The target was a bacterial DUF3558 domain-containing protein, or possibly one domain of it: MNRSVKVAGVLLLALSAGACGRTDVRPIEQPTFTTPTTPATAKYVAVPTCEQIEQKVPGLPKLRSGNENPSPFVDMYTGCEFQKIPDYPRIGLAISVWRDEPGKDKARERFDDSTDPADDGPADVGVGERAKWQNAKDNDSCSLIILDANAVLMLDHKPSDKLNPKSEECRGRLKELARTFYAVVQPS

The starting design was a 67-residue minibinder with two helices: NDGLSWGERMLAIFNMIELKYLKREVTKARKNYIEAIENGESEEIVERDRLWLEYYERSLELIKKLL

A model of the two together, with the target as the first chain:
Amino acid sequence: MNRSVKVAGVLLLALSAGACGRTDVRPIEQPTFTTPTTPATAKYVAVPTCEQIEQKVPGLPKLRSGNENPSPFVDMYTGCEFQKIPDYPRIGLAISVWRDEPGKDKARERFDDSTDPADDGPADVGVGERAKWQNAKDNDSCSLIILDANAVLMLDHKPSDKLNPKSEECRGRLKELARTFYAVVQPS
Amino acid sequence: NDGLSWGERMLAIFNMIELKYLKREVTKARKNYIEAIENGESEEIVERDRLWLEYYERSLELIKKLL
């Protein structure tokens, strides 16, 4: 028992990773030394489904795929791809939420650490606390990331098979989508 | 064969960022635990700091396996 407690984390990881037929990876339980609750300051405590986003955001192409499963390190997540293959546009919309007490700091750190030196810097989209353009040198799409309290929103737009990702056609649509998507994910 | 969806790729970026975060938290948690012992803190405080160190070490090992 005492040896198991000292190495419980490693044994739990090994059991979770080594369990055949159980391929999910689950977060390790945080220690409880006070009785923490979701802090009253957590702005986001839920995320919509991709179907709800499709219903509420006008002008999206058909929902192609969605991932609504969080990782061990993101408490709540919805990431959706909208495209009627082989046509364009392709649009990606995602929201990540950290519900616990350090959630605002977690969101801010991920926003700050997601910056690539090739990014075009701050974006003026009029919603959220901070926004920036994420453009990789070899990326044919334009991408936008938005920090707001304990959430990070990510948006991606590829309007055609050949594109200038800094164009009004690409970025203008993303700014419009950002305002609509932001409204859809606001807490009640 | 098709690879990850866009949503799956976006989530995986956070796994790489999480590795950097967990390395920092392990360092901080180890310092807190050692200082609690050296300062003669109560058994309750030392055990709490040990559990946090263990939690972050286990989380760090988990994220390394995902990468």
């Amino acid at each position: 028992m005492n040896r198991s407690v000292k190495v419980a984390g490693v044994l739990l990881l090994a059991l979770s990773a080594g369990a055949c037929g159980r391929t999910d990876v689950r977060p390790i339980e945080q220690p409880t030394f006070t009785t923490p609750t979701t802090p009253a300051t957590a702005k986001y405590v839920a995320v919509p489904t991709c179907e709800q986003i499709e219903q509420k955001v006008p002008g999206l192409p058909k929902l192609r795929s969605g991932n609504e499963n969080p990782s061990p390190f993101v408490d709540m997540y919805t990431g959706c791809e909208f495209q009627k293959i082989p046509d364009y546009p392709r649009i990606g919309l995602a929201i990540s939420v950290w519900r616990d007490e350090p959630g605002k700091d977690k969101a801010r750190e991920r926003f700050d650490d997601s910056t690539d030196p090739a990014d075009d810097g701050p974006a003026d989209v009029g919603v959220g606390e901070r926004a920036k353009w994420q453009n990789a040198k070899d990326n044919d799409s334009c991408s936008l990331i938005i920090l707001d309290a304990n959430a990070v929103l990510m948006l991606d737009h590829k309007p055609s098979d050949k594109l200038n990702p800094k164009s009004e056609e690409c970025r203008g649509r993303l700014k419009e989508l950002a305002r609509t998507f932001y409204a859809v994910v606001q807490p009640s | 064969n098709d690879g990850l969806s866009w949503g799956e790729r976006m989530l995986a970026i956070f796994n790489m960022i999480e590795l950097k975060y967990l390395k920092r938290e392990v360092t901080k948690a180890r310092k807190n635990y050692i200082e609690a012992i050296e300062n003669g803190e109560s058994e309750e405080i030392v055990e709490r700091d040990r559990l946090w160190l263990e939690y972050y070490e286990r989380s760090l090992e988990l994220i390394k396996k995902l990468l």

The site centred on target strands bearing Ala94, Met154 and Asp156. Around them lay a loop carrying Pro70, Ser71 and Phe73, a helix presenting the charged Glu109, Arg110 and Asp113, and a loop segment from Ile28 to Phe33.

All structures and outcomes here were computed predictions, untested by experiment. Each design was made from the best binder so far, called the template, and compared with it.

## Design 1: W6K, N15H, I63K

Lysines replaced the binder's Trp6 and Ile63, and histidine replaced Asn15. The starting design had no reliable pose, so their original contacts were unknown. The swaps were predicted to be deleterious. The variant could not be placed reliably either, leaving no structural explanation.

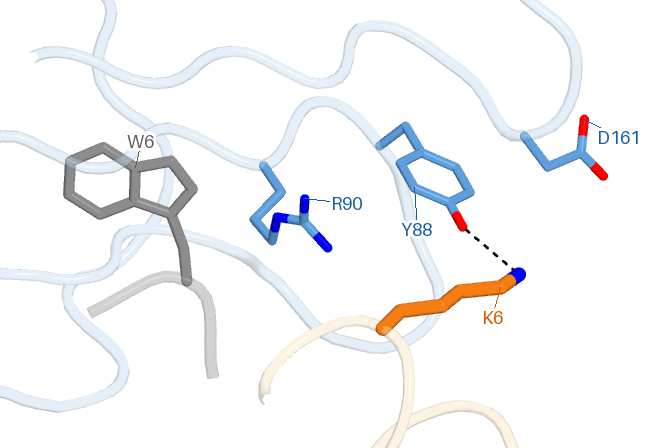
W6K, superposed beside target Tyr88, Arg90 and Asp161, with the old side chain gray, the new one orange and target residues blue. The close-ups each come from a single predicted structure, whose polar contacts are dashed; some don't hold up in repeat predictions, and the text doesn't count them.

## Design 2: G7L, L11W, E54W

Larger hydrophobic side chains replaced the binder's Gly7, Leu11 and Glu54, whose partners were likewise unknown. The prediction was deleterious. The added bulk produced no dependable pose, and the starting design remained the template.

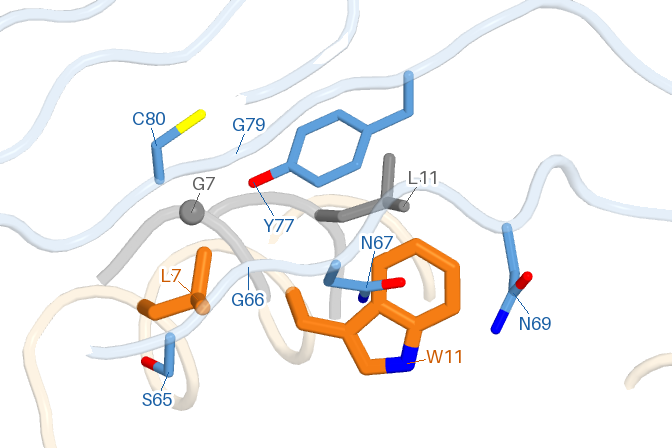
G7L and L11W, superposed beside target Asn67, Asn69 and Tyr77.

## Design 3: L11Q, I17L

In the binder's first helix, still without assigned contacts, Leu11 became glutamine and Ile17 became leucine. This pair was predicted to be strongly beneficial and was carried forward.

A defined pose emerged. Gln11 lay against target Pro70 and hydrogen-bonded to its backbone, while Leu17 rested on target Arg110, Asp113 and Ser114. An amide can bond to an exposed loop backbone as leucine cannot, and leucine suits a helix better than the β-branched isoleucine. Either effect could have contributed.

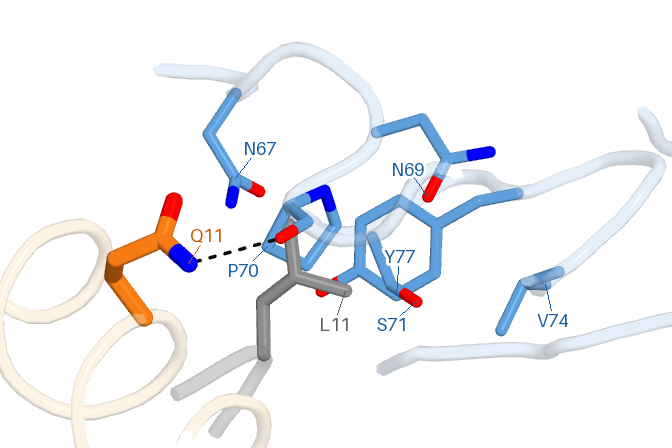
L11Q with target Asn69, Pro70 and Ser71.

## Design 4: L22F, R30L, E61K

Of the three binder residues swapped, Leu22 touched target Phe73, whereas Arg30 and Glu61 had no persistent partners. Predicted to be beneficial, this design became the template.

Phe22 kept the contact with target Phe73, and Leu30 and Lys61 made no lasting ones. The pose shifted, bringing binder Trp6 against target Leu93 and Ala94, with a hydrogen bond to the Leu93 backbone. Binder Phe14 and Tyr21 lost target Tyr77 and Phe73, respectively. Better seating of the tryptophan may explain the gain, though no single swap could be credited.

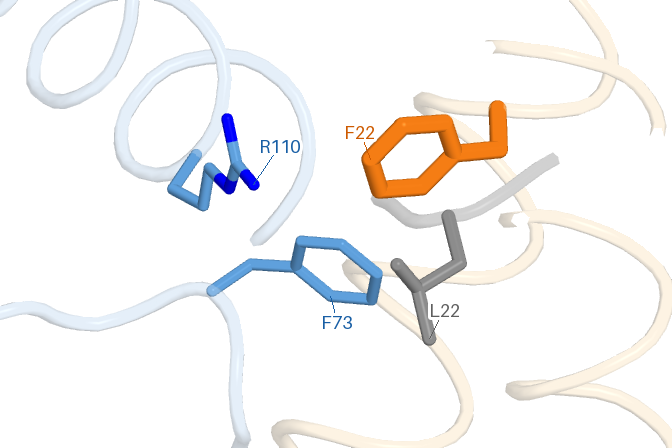
L22F with target Phe73 and Arg110.

## Design 5: F14E, L62S

Glutamate replaced binder Phe14, which nestled among target Pro70, Ser71, Val74, Trp98 and Met154. Serine replaced Leu62, which touched target Ile28 and Phe73. The predicted effect was strongly deleterious.

Glu14 retained target Pro70 and formed a salt bridge with Arg110, but Ser62 disengaged, and binder Trp6 and Tyr21 lost contacts as the pose moved. An ion pair was apparently poor compensation for the lost hydrophobic packing.

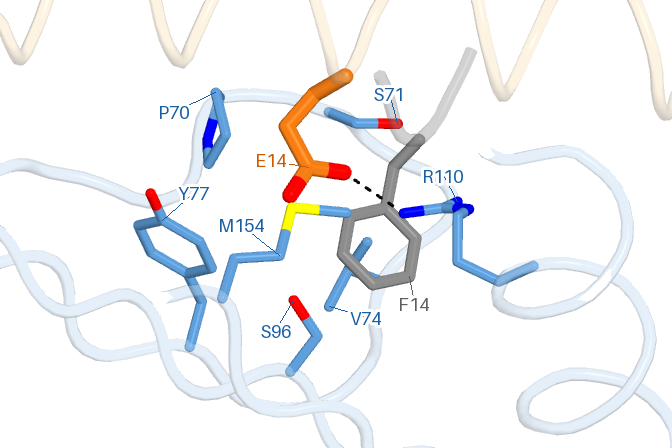
F14E with target Pro70, Val74, Arg110 and Met154.

## Design 6: R58Y, L66F

Aromatic residues replaced Arg58 and Leu66 in the binder's second helix, which had touched target Ile28 and Pro72, respectively. Together they were predicted to be strongly deleterious. No trustworthy pose remained to show why.

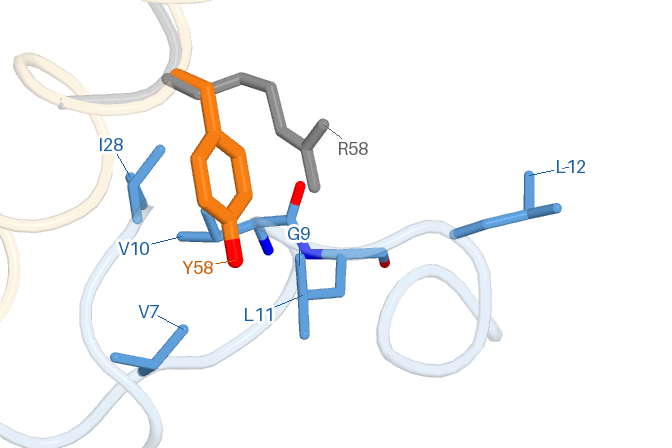
R58Y, superposed beside target Val10, Leu11 and Ile28.

## Design 7: F14E, R58Y, L66M

This design combined F14E and R58Y with methionine at position 66. In the template, Phe14 occupied the hollow around target Val74 and Trp98, while Arg58 and Leu66 met target Ile28 and Pro72. The combination was predicted to be strongly deleterious.

Tyr58 still reached target Ile28, but Met66 had no stable partner. Glu14 again paired with target Arg110, and binder Trp6 again lost its backbone hydrogen bond to target Glu81. The recurrence suggested that Phe14 helped hold the first helix in place.

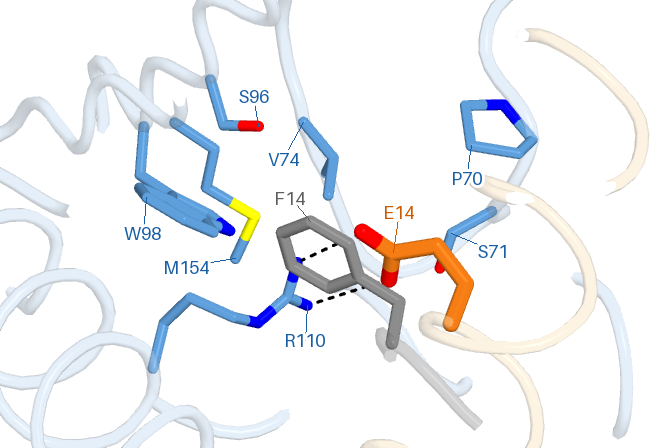
F14E with target Ser71, Trp98 and Arg110.

## Design 8: I13V, R24K

Two conservative swaps shortened binder Ile13, which touched target Met154, and binder Arg24, which formed salt bridges with target Glu109 and Asp113. They were predicted to be strongly deleterious.

Val13 only grazed target Asp116, and Lys24 kept just the Asp113 bridge. In the shifted pose, binder Met10 left target Ala94. Reach probably mattered: valine is one carbon smaller than isoleucine, and lysine spans two carboxylates less readily than arginine does.

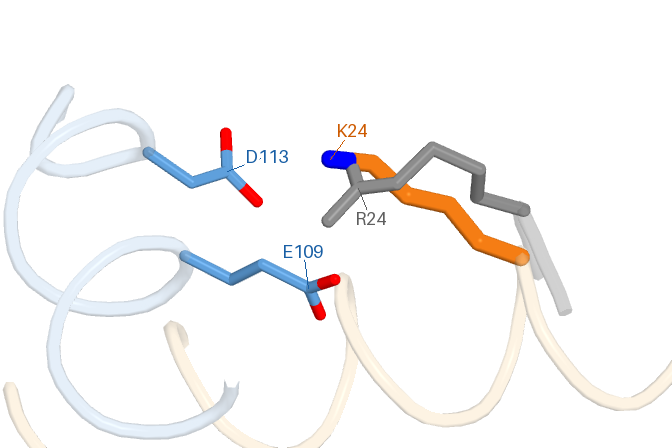
R24K with target Glu109 and Asp113.

## Design 9: M10I, E25F

Isoleucine replaced binder Met10, which lay on target Ala94 and Met154. Phenylalanine replaced Glu25, which sat near the like-charged target Glu109. The prediction was strongly deleterious, and the pose became uncertain. A branched side chain may have fitted the strands less well than flexible methionine, outweighing any relief of repulsion, but Phe25 could also have been responsible.

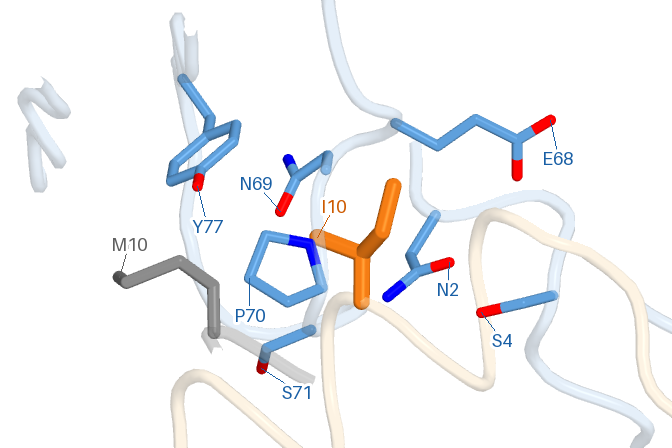
M10I, superposed beside target Asn69, Pro70 and Tyr77.

## Design 10: Y21K, R24H, E25P

All three swapped residues faced the target's charged helix: Tyr21 leaned on its Glu109 and Arg110, Arg24 bridged its Glu109 and Asp113, and Glu25 lay near its Glu109. The swaps were predicted to be strongly deleterious. No reliable pose survived. Plausibly, proline disrupted the binder helix, while the mostly uncharged histidine could not sustain the salt bridges.

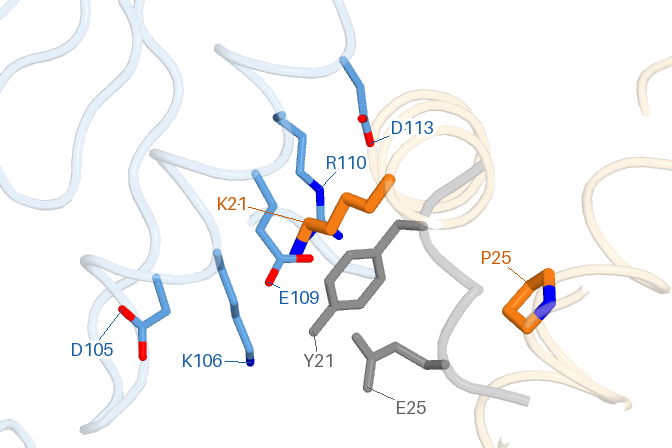
Y21K and E25P, superposed beside target Glu109, Arg110 and Asp113.

## Design 11: Q11R, F22L, K61E

Arginine replaced binder Gln11, the hydrogen-bond partner of target Pro70. Binder Phe22, which touched target Phe73, and Lys61, which had no regular partner, reverted to their starting identities. The result was predicted to be beneficial, making this the template.

Arg11 stayed against target Pro70 and formed a salt bridge with Glu68, while Leu22 kept target Phe73. Binder Met10 exchanged target Ala94 for Pro70, binder Tyr21 exchanged target Glu109 for Phe73, and binder Leu62 lost target Phe73. The new ion pair was a likely source of the gain, although it was not tested alone.

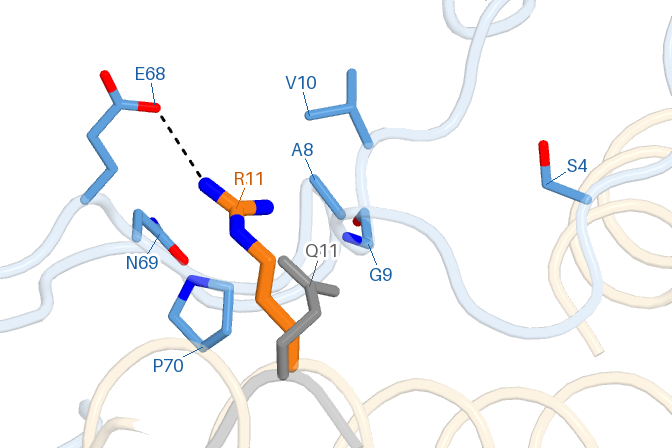
Q11R with target Glu68, Asn69 and Pro70.

## Design 12: M10R, R11L

Binder Met10, lying on target Pro70 and Met154, became arginine. Its neighbour Arg11, engaged with target Glu68 and Pro70, became leucine. A strongly deleterious effect was predicted, with no dependable pose. The swaps presumably put charge against a nonpolar patch while removing the salt bridge beside it.

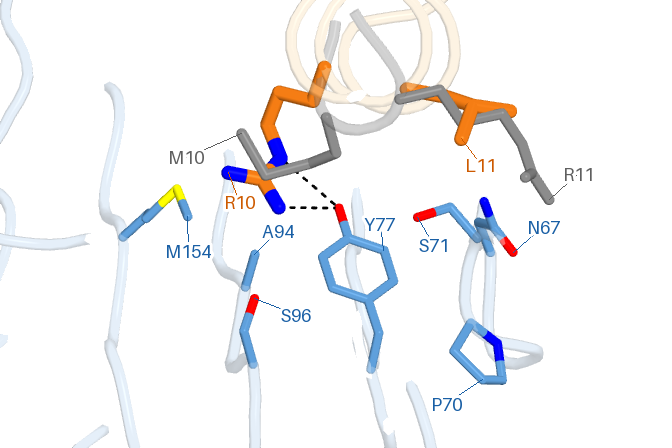
M10R and R11L with target Pro70, Ala94 and Met154.

## Design 13: M10I, K20E, Y21R

Before these swaps, binder Met10 touched target Pro70 and Met154, Lys20 hydrogen-bonded to the backbone of target Asp113, and Tyr21 rested on target Phe73 and Arg110. The design was predicted to be strongly deleterious and could not be placed with confidence. Glu20 and Arg21 may have been repelled by target Asp113 and Arg110, and the share due to M10I again remained unresolved.

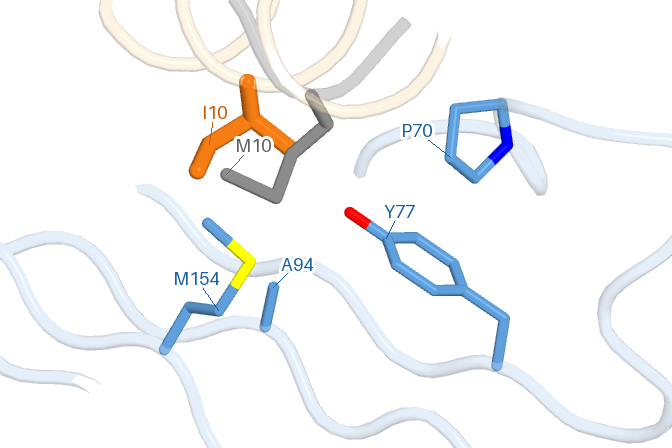
M10I with target Pro70, Tyr77, Ala94 and Met154.

## Design 14: F14R, L62I

Arginine replaced binder Phe14 in its largely nonpolar hollow, and isoleucine replaced Leu62 beside target Ile28. This pair was predicted to be strongly deleterious.

Arg14 hydrogen-bonded to target Asn69 but lacked the ring's contacts with Val74, Trp98 and Met154. Ile62 merely brushed target Ile28. The shifted binder brought Ile63 onto target Phe73, but lost some Trp6 contacts and the bridge from Arg9 to target Asp156. Positive charge seemed no better suited to the hollow than negative charge.

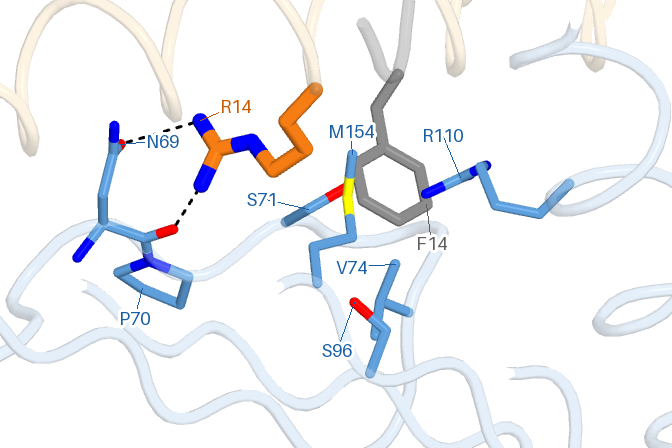
F14R with target Asn69, Ser71 and Met154.

## Design 15: S5R, F14D, L22M

The swaps removed binder Ser5, a loop residue grazing target Glu81, Phe14 from the hollow, and Leu22 from beside target Phe73. They were predicted to be strongly deleterious.

The binder adopted a different pose. Asp14 touched target Trp98, hydrogen-bonded to Ser96 and paired with Arg110. Arg5 only skimmed target Ser65 and Glu81, and Met22 made no lasting contact. Once more, polar bonds apparently failed to replace the aromatic ring.

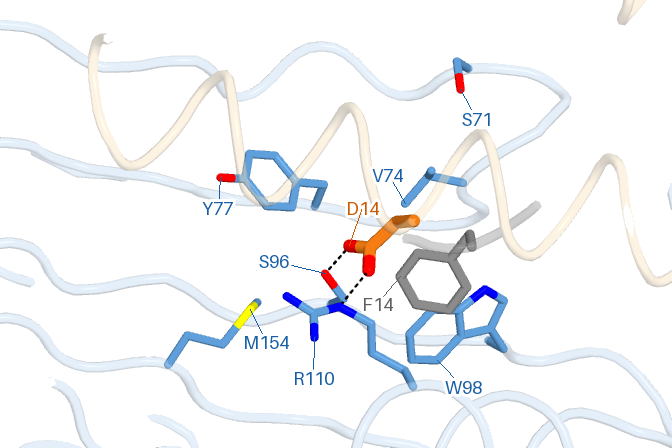
F14D with target Ser96, Trp98 and Arg110.

## What the predictions favored

The best binder was design 11, which differed from the start by L11R, I17L and R30L, a combination predicted to be strongly beneficial: NDGLSWGERMRAIFNMLELKYLKREVTKALKNYIEAIENGESEEIVERDRLWLEYYERSLELIKKLL

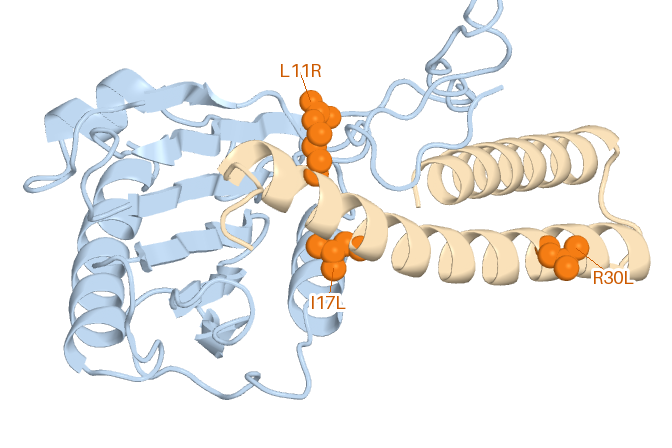
The final complex, with the target pale blue, the binder pale orange and side chains that differ from the start as orange spheres.

In this confidently modelled interface, the binder's first helix carried most of the recognition. The predictions favored Trp6 against the target's strands, Met10 and probably Ile13 as nonpolar neighbours, and aromatic Phe14 in the hollow lined by target Val74, Trp98 and Met154. They also favored a long polar side chain at position 11, preferably arginine facing target Glu68, and Leu17, Lys20, Tyr21 and Arg24 along the target's charged helix.

Binder Arg9 and Glu18, never varied, paired with target Asp156 and Arg110. Position 22 accepted leucine or phenylalanine against target Phe73. On the second helix, Arg48, Leu51, Trp52, Tyr55, Arg58 and Leu62 covered the target's Ile28 to Phe33 segment.

The predictions most consistently disfavored charge at position 14 and replacement of Met10. They also argued against shortening residues 13 and 24, placing proline in the first helix, and adding like charges opposite target Arg110 and Asp113. Because every design combined several swaps, these preferences for individual positions remained inferences.